# Sequence edits to a nanobody against a TIGR00725 family protein

The nanobody covers a mostly helical surface on a TIGR00725 family protein from Pseudomonadota, where a small nonpolar patch lies among charged side chains and a loop presents an arginine and a phenylalanine. All structures and outcomes here are computed predictions, plausible but untested by experiment.

Target sequence: MSWLQRESGYPVHIPIGVVGPREASSEQLSAALKVGELLGDCRLTVLCGGRQGVMQAVCEGVARVGGLSIGLLPGADAGEANRFVGVAIATGIGEARNALIARASFCLIAIGNSLGTLSEVALARQFGKHVIGLYGAAQVDGVEHVAGAQEAVERVAEAVLALL

Starting nanobody sequence: QVQLQESGGGLVQPGGSLRLSCAASGFTFNDYAMGWVRQAPGEGREWVSAINLDDGTTYYADSVKGRFTIARDNVKNTLYLLMDSLKSDDTAVYYCARSKRYYAFEVSEYDYWGQGTQVTVSS

Folding the sequences together gives this model.
Amino acid sequence: MSWLQRESGYPVHIPIGVVGPREASSEQLSAALKVGELLGDCRLTVLCGGRQGVMQAVCEGVARVGGLSIGLLPGADAGEANRFVGVAIATGIGEARNALIARASFCLIAIGNSLGTLSEVALARQFGKHVIGLYGAAQVDGVEHVAGAQEAVERVAEAVLALL
Amino acid sequence: QVQLQESGGGLVQPGGSLRLSCAASGFTFNDYAMGWVRQAPGEGREWVSAINLDDGTTYYADSVKGRFTIARDNVKNTLYLLMDSLKSDDTAVYYCARSKRYYAFEVSEYDYWGQGTQVTVSS
């Protein structure tokens, strides 16, 4: 599905960022799986850090429904990607790639918290991006906290549809 | 043929302990996430615990956290559930289950089941 029309007739897809810790609870991982499935069903591309935990769970959810996930990896080796990433992009810039995730995303869904996740949330807010938080996401000014995966993806879909 | 055979159930008093075992055969055990699901009388099935296929990370339902321990022995193709501090609410048939999914925290994520072993906790 296309959601940004250009005069060329070739639409632009801006990915939805999904961030969360490598060490996550079963509730956070279940939420990430469901977010991935719902975003994939909407044919929205997922962007994440490509590693373990929430990042892997969201990619598995995307894969279950034949969607697309992009992993923006900290190291130089695309082989670091989790087993479900669709497109692996090695950056070699370490944790600095967190800013690329925040910048590149249309909006951010944050599931849980860690220092890395907090940095992405803070940068996204600095860049004027909408951030939707769930299951222990950071209490940062401007983050919209929701109860679960269904509500999070509804907020994303509303925002995407407002651009059409 | 895929087989999952549970054992170790029985009658125990509240506060007691049991160890369940699940012998797996007919598939490459290491390629699957494994879990325990239980069904109390007259109730639906409830996910209890899971263990990942590659790093051995363990997950537990809130109702059993701190009391139950899941483990797998990939040499013996055996899954275990150590149950401590048992309560009457733990009375159920316990099923060993496998999943093709890496993260399987819901009953619907499991594709094959054992016959179950009865655990009864009564004072």

Numbering is sequential along each chain, not by an antibody scheme, and residues belong to the nanobody unless marked as the target's. At the start, CDR3 supplies most of the interface, with help from CDR2. Each candidate is made from, and compared with, the best design so far, called the parent sequence.

1. With Tyr32 to Gly, Asn52 to Asp, Glu106 to Asp and Glu109 to Asp, predicted affinity falls. Of these residues, only Glu109 has a steady contact beforehand, a salt bridge to target Arg64 that the shorter Asp may struggle to reach. The candidate cannot be placed reliably, so its contacts are unknown.

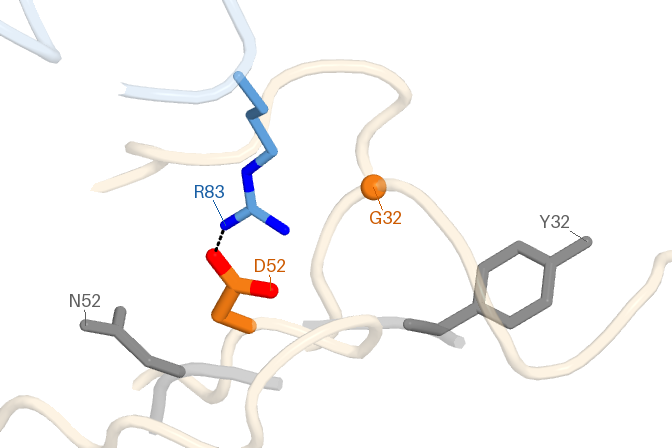
Asn52 to Asp and Tyr32 to Gly with target Arg83, showing old side chains in gray, new ones in orange and target residues in blue. Each close-up shows one of several predicted models, with close polar atoms joined by dashes; only those that persist from model to model count as bonds in the text.

2. Asp54 to Tyr, Arg101 to Asp and Phe105 to Met give a predicted loss. They remove the charge that pairs with target Arg83 and the ring resting on target Ser26 and Leu29. The new binding geometry is uncertain, but these losses may outweigh any benefit of an acid near target Arg64.

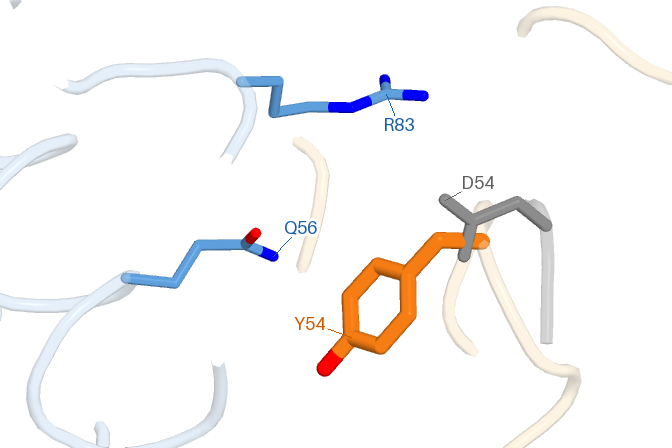
Asp54 to Tyr, overlaid on the parent pose, with target Gln56 and Arg83.

3. The candidate carrying Tyr103 to His, Phe105 to Tyr and Glu109 to Asp is inferior by the score. Both original rings lie against target Leu29, and more polar replacements may suit that nonpolar side chain less well. No dependable structure is available to confirm this.

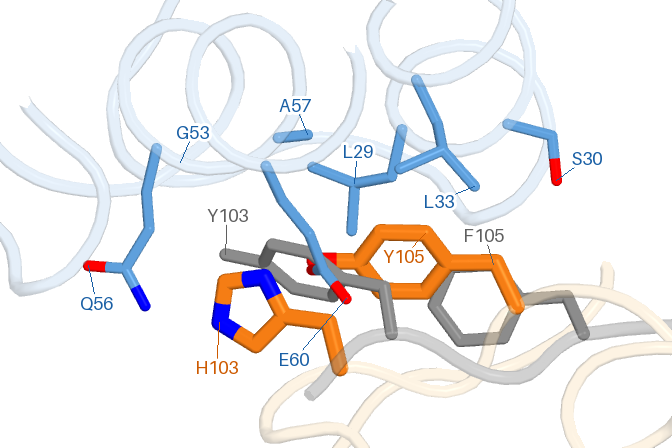
Tyr103 to His and Phe105 to Tyr with target Leu29, Gln56, Ala57 and Glu60.

4. After Arg101 to Lys, Tyr102 to Asn, Tyr103 to Ala and Glu109 to Arg, predicted affinity decreases. In the parent sequence, Tyr102 covers target Gln56, Arg83 and Phe84, while Tyr103 covers target Leu29, Gln56 and Ala57. Losing both rings may explain why the nanobody has no clear placement.

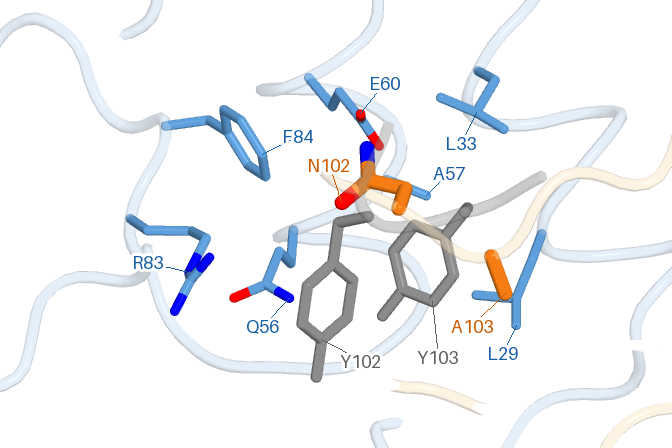
Tyr102 to Asn and Tyr103 to Ala, overlaid on the parent pose, with target Leu29, Gln56 and Phe84.

5. Tyr59 to Gln, Tyr102 to Asp and Tyr103 to Thr bring a predicted loss. Tyr59, which meets target Ser26 and Leu29, gives way to a smaller polar residue, as do both CDR3 tyrosines. Less surface is probably buried, although the resulting complex is poorly defined.

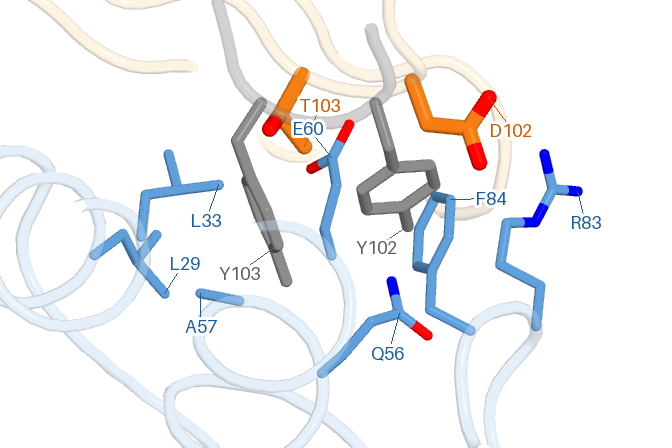
Tyr103 to Thr and Tyr102 to Asp, overlaid on the parent pose, with target Leu29, Glu60 and Arg83.

6. Combining Leu53 to Asp, Arg101 to Pro, Tyr102 to Met and Phe105 to Trp is inferior by the score. The backbone at 102 and 103 originally hydrogen-bonds to target Glu60, and an adjacent proline could distort it. With two packing residues also replaced and the pose uncertain, the cause stays open.

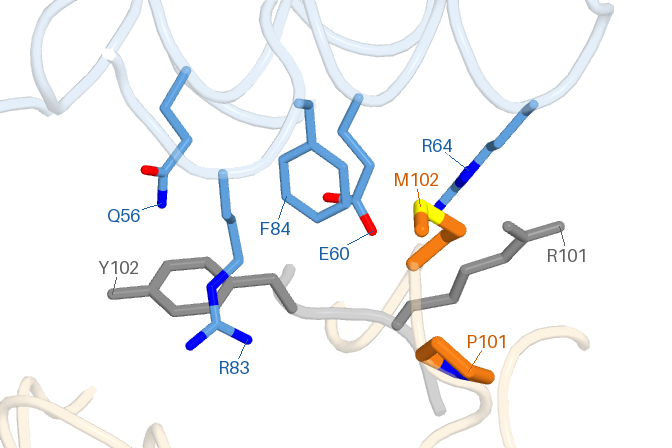
Tyr102 to Met and Arg101 to Pro, overlaid on the parent pose, with target Glu60, Arg64 and Phe84.

7. With Asn52 to Asp, Asp55 to Gly and Glu109 to Asp, predicted affinity falls. Shortening Glu109 may weaken its pairing with target Arg64. Neither edited CDR2 residue has a steady partner beforehand and no reliable pose emerges, so contacts explain little.

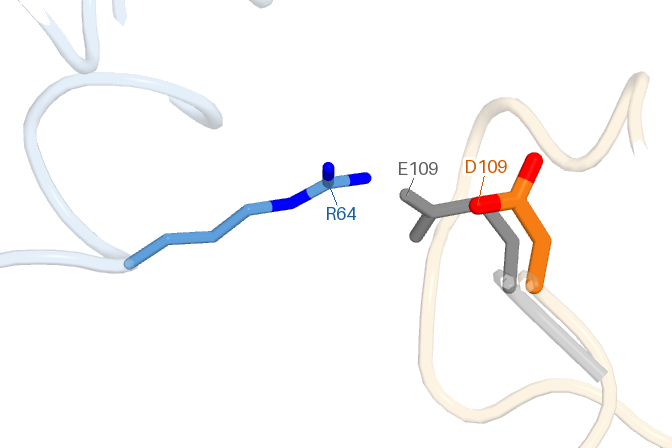
Glu109 to Asp with target Arg64.

8. Leu53 to Asn, Tyr102 to Trp and Tyr103 to Lys produce a predicted loss, leaving the starting design as the parent sequence. Lysine would bring a charge to where a ring covers target Leu29 and Ala57. That is plausibly costly, though the new contacts are unresolved.

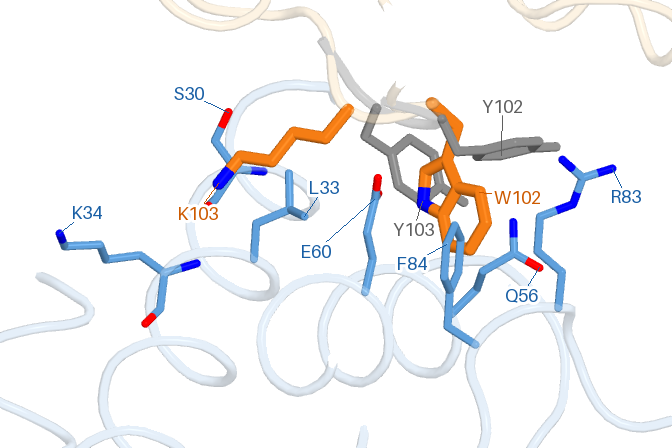
Tyr102 to Trp and Tyr103 to Lys, overlaid on the parent pose, with target Leu33, Glu60 and Phe84.

9. With Leu53 to Tyr, Arg101 to Met and Glu109 to Arg, predicted affinity rises sharply, and this candidate becomes the parent sequence. Whereas Arg101 holds a positive charge against target Arg64, neutral Met101 fits against target Leu33, Glu60 and Arg64. Position 109 trades its salt bridge with target Arg64 for one with target Glu37 and touches target Leu33, despite now sharing a charge with its nearby former partner. Tyr53, like the leucine, only grazes target Arg83. Elsewhere, target Gln56 gains a hydrogen bond from Tyr103 and loses contact with Tyr102. Relieved repulsion at 101, added packing and the new ion pair probably contribute, but their effects cannot be separated.

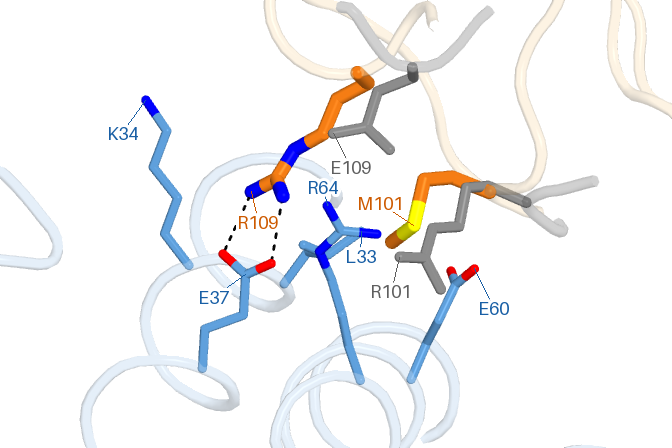
Arg101 to Met and Glu109 to Arg with target Leu33, Glu37, Glu60 and Arg64.

10. Tyr53 to Phe, Tyr102 to Leu, Tyr103 to Phe and Phe105 to Trp give a large predicted loss. Phe103 lacks the hydroxyl that likely bonds to target Gln56, and Leu102 offers no flat face to target Arg83 and Phe84. The model cannot settle on a pose, suggesting that nonpolar character alone is insufficient.

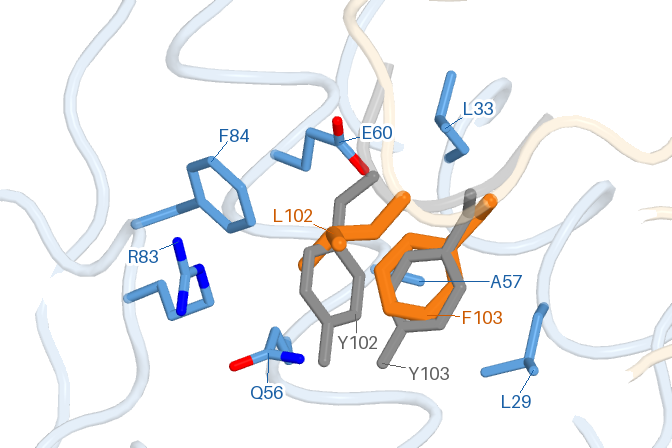
Tyr103 to Phe and Tyr102 to Leu, overlaid on the parent pose, with target Gln56, Arg83 and Phe84.

11. The candidate with Tyr103 to Met, Phe105 to Met and Glu106 to Arg is far inferior by the score. In the parent sequence, Glu106 hydrogen-bonds to target Ser30 and pairs with target Lys34, which arginine could repel. Flexible chains also replace both CDR3 rings on target Leu29, and the placement becomes unreliable.

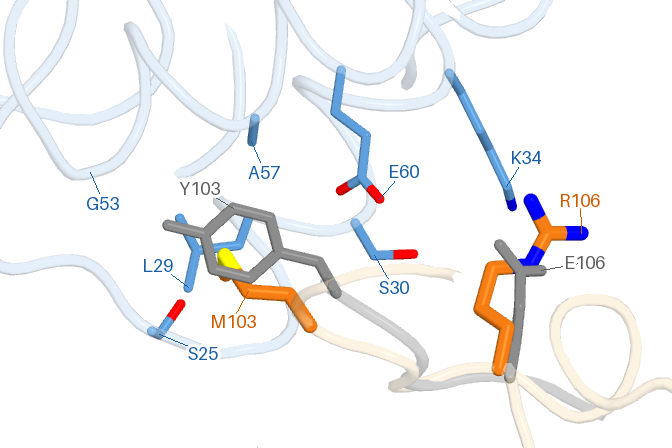
Tyr103 to Met and Glu106 to Arg, overlaid on the parent pose, with target Leu29, Ser30 and Lys34.

12. The candidate with Asn52 to Gln, Thr57 to Ser, Tyr59 to Phe and Val107 to Ala is superior by the score, and all four edits enter the parent sequence. Phe59 contacts target Ser26 and Leu29, where the preceding design's Tyr59 reaches only the leucine. The other edited positions have no steady partners before or after, but Tyr53 gains a hydrogen bond to target Arg83. A subtle reseating of CDR2 may underlie the gain.

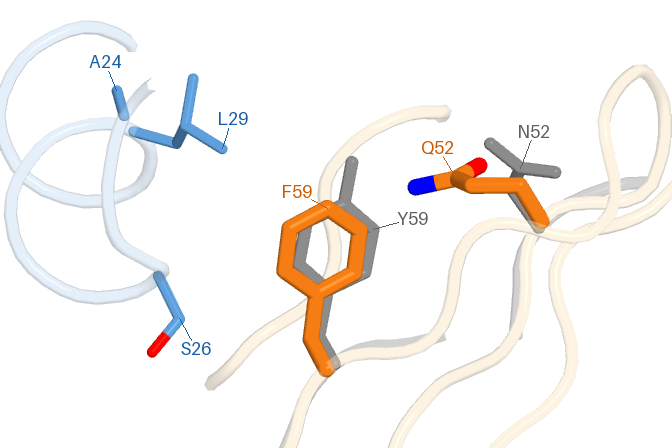
Tyr59 to Phe and Asn52 to Gln with target Ala24, Ser26 and Leu29.

13. After Ala33 to Gly, Tyr53 to Leu, Met101 to Tyr and Arg109 to Glu, predicted affinity decreases steeply. Position 53 loses its hydrogen bond, Tyr101 keeps only target Arg64 of methionine's three partners, and the salt bridge from 109 switches from target Glu37 back to target Arg64. Nanobody position 33 has no steady contact either way. New Tyr103 contacts with target Leu33 and Arg64 apparently do not compensate.

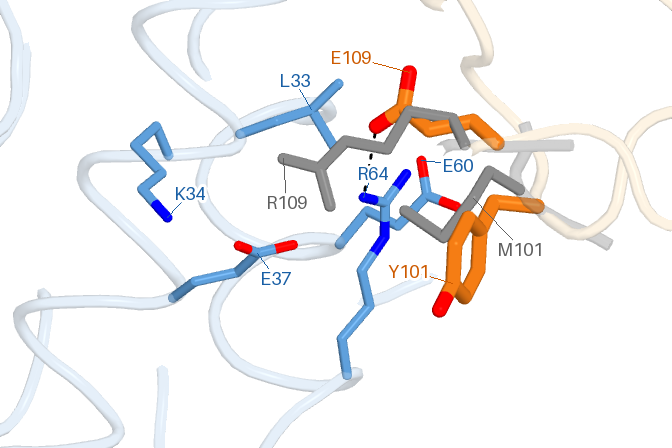
Met101 to Tyr and Arg109 to Glu with target Leu33, Glu37 and Arg64.

14. Tyr53 to Glu, Lys100 to Tyr, Tyr103 to Lys and Phe105 to Ile lead to a large predicted loss. Lys100 has no steady partner, but the three replaced rings supply hydrogen bonds to target Arg83 and Gln56 and packing around target Leu29. Their removal may be why no convincing complex forms in the model.

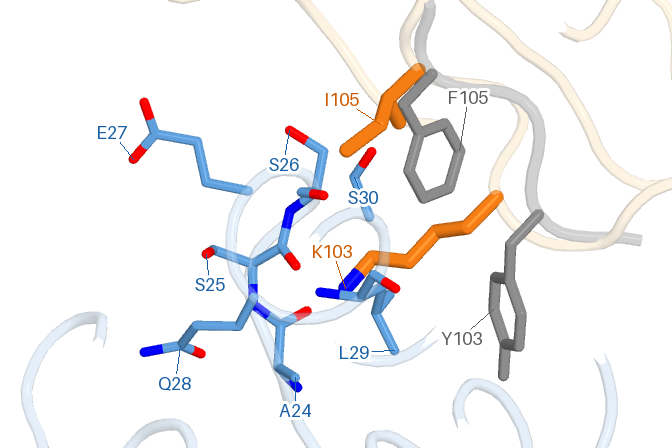
Tyr103 to Lys and Phe105 to Ile, overlaid on the parent pose, with target Ser26, Leu29 and Ser30.

15. With Tyr53 to Leu, Met101 to Tyr and Arg109 to Asp, predicted affinity falls sharply. Positions 53 and 101 lose the same contacts as in candidate 13, while Asp109 gives up target Glu37 and scarcely reaches target Arg64. Framework Trp47 also leaves target Ser26. The resemblance suggests that these three edited positions matter as a group, even with Ala33 intact.

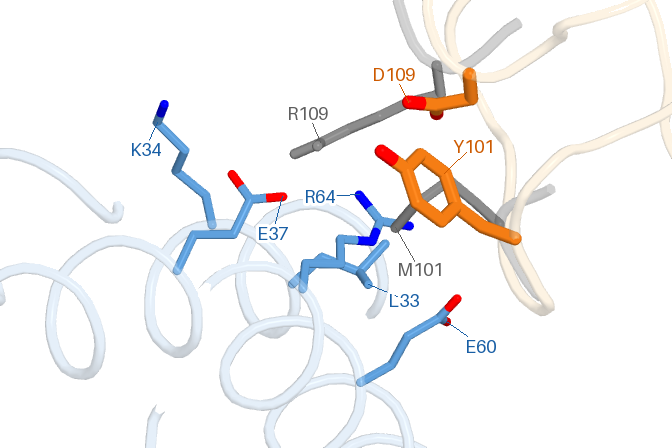
Met101 to Tyr and Arg109 to Asp with target Leu33, Glu37 and Arg64.

16. Together, Phe59 to Leu, Tyr103 to Ile and Arg109 to Gly make a candidate that is much inferior by the score. Glycine cannot form the salt bridge to target Glu37, and isoleucine has no side-chain hydrogen bond to offer target Gln56. Coverage of target Leu29 probably shrinks too, although the modelled arrangement is doubtful.

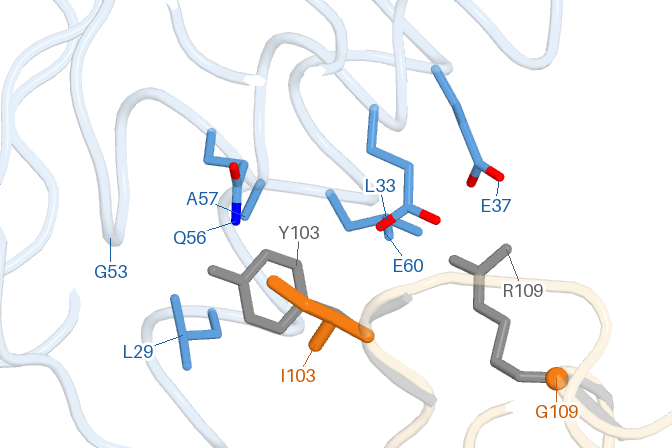
Tyr103 to Ile and Arg109 to Gly, overlaid on the parent pose, with target Leu29, Glu37 and Gln56.

17. Phe59 to Ile, Met101 to Leu and Tyr102 to Ala yield a large predicted loss. Alanine is probably too small to cover target Arg83 and Phe84, and branched leucine may fit less readily than methionine among target Leu33, Glu60 and Arg64. The pose is too uncertain to check either idea.

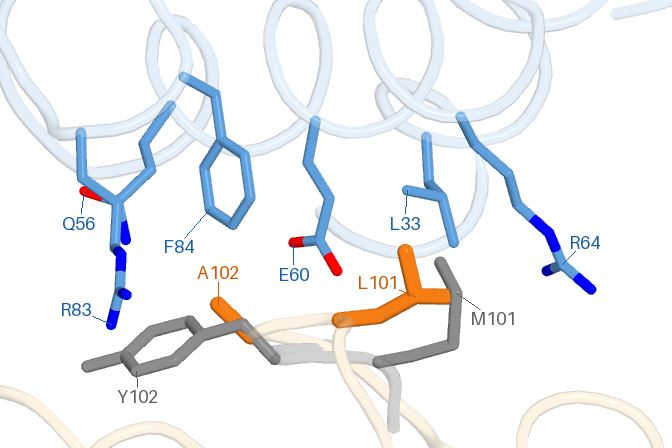
Tyr102 to Ala and Met101 to Leu with target Leu33, Arg64, Arg83 and Phe84.

18. After Asp54 to Tyr, Met101 to Arg, Tyr102 to Trp and Arg109 to Tyr, predicted affinity decreases greatly. The charges that pair with target Arg83 and Glu37 disappear, and a positive charge returns to the position beside target Arg64. Poorer charge matching is a likely cause, though the new contacts cannot be established.

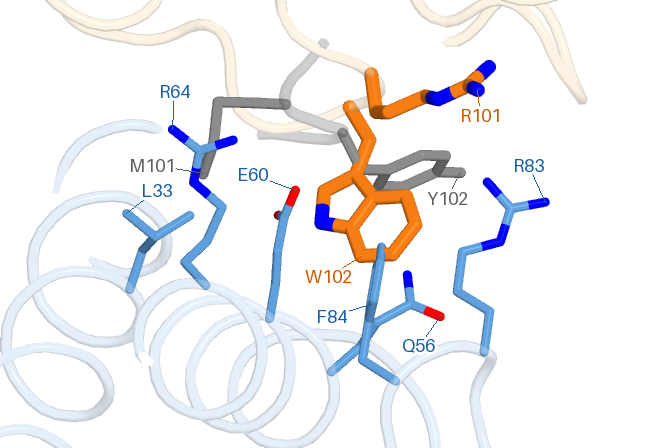
Tyr102 to Trp and Met101 to Arg, overlaid on the parent pose, with target Arg64, Arg83 and Phe84.

The best design overall is candidate 12, whose predicted affinity is far above that of the start. It carries Asn52 to Gln, Leu53 to Tyr, Thr57 to Ser, Tyr59 to Phe, Arg101 to Met, Val107 to Ala and Glu109 to Arg, and its interface is modelled with confidence.

Final sequence: QVQLQESGGGLVQPGGSLRLSCAASGFTFNDYAMGWVRQAPGEGREWVSAIQYDDGSTFYADSVKGRFTIARDNVKNTLYLLMDSLKSDDTAVYYCARSKMYYAFEASRYDYWGQGTQVTVSS

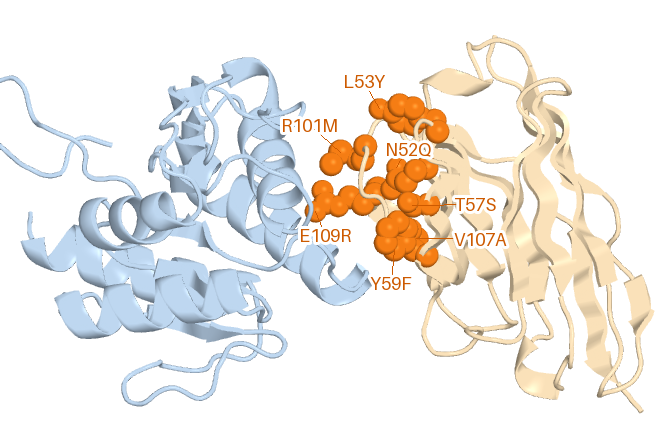
The final complex, with the target in pale blue, the nanobody in pale orange and side chains that differ from the start as orange spheres.

Against this target, the predictions favor an aromatic core. Phe59, Tyr103 and Phe105 surround target Leu29, Trp47 meets target Ser26, and Tyr102 lies on target Arg83 and Phe84. Tyr103 also hydrogen-bonds to target Gln56, and the backbone at 102 and 103 engages target Glu60. Around this core, they favor a neutral, flexible methionine at 101 and matched polar partners: Arg109 for target Glu37, Asp54 and Tyr53 for target Arg83, and Glu106 for target Ser30.

The predictions disfavor candidates that replace Tyr102, Tyr103 or Phe105, even with other rings, and those that combine arginine or tyrosine at 101 with an acid at 109. Because every candidate carries several edits, these preferences are better supported as combinations than as rules for single residues.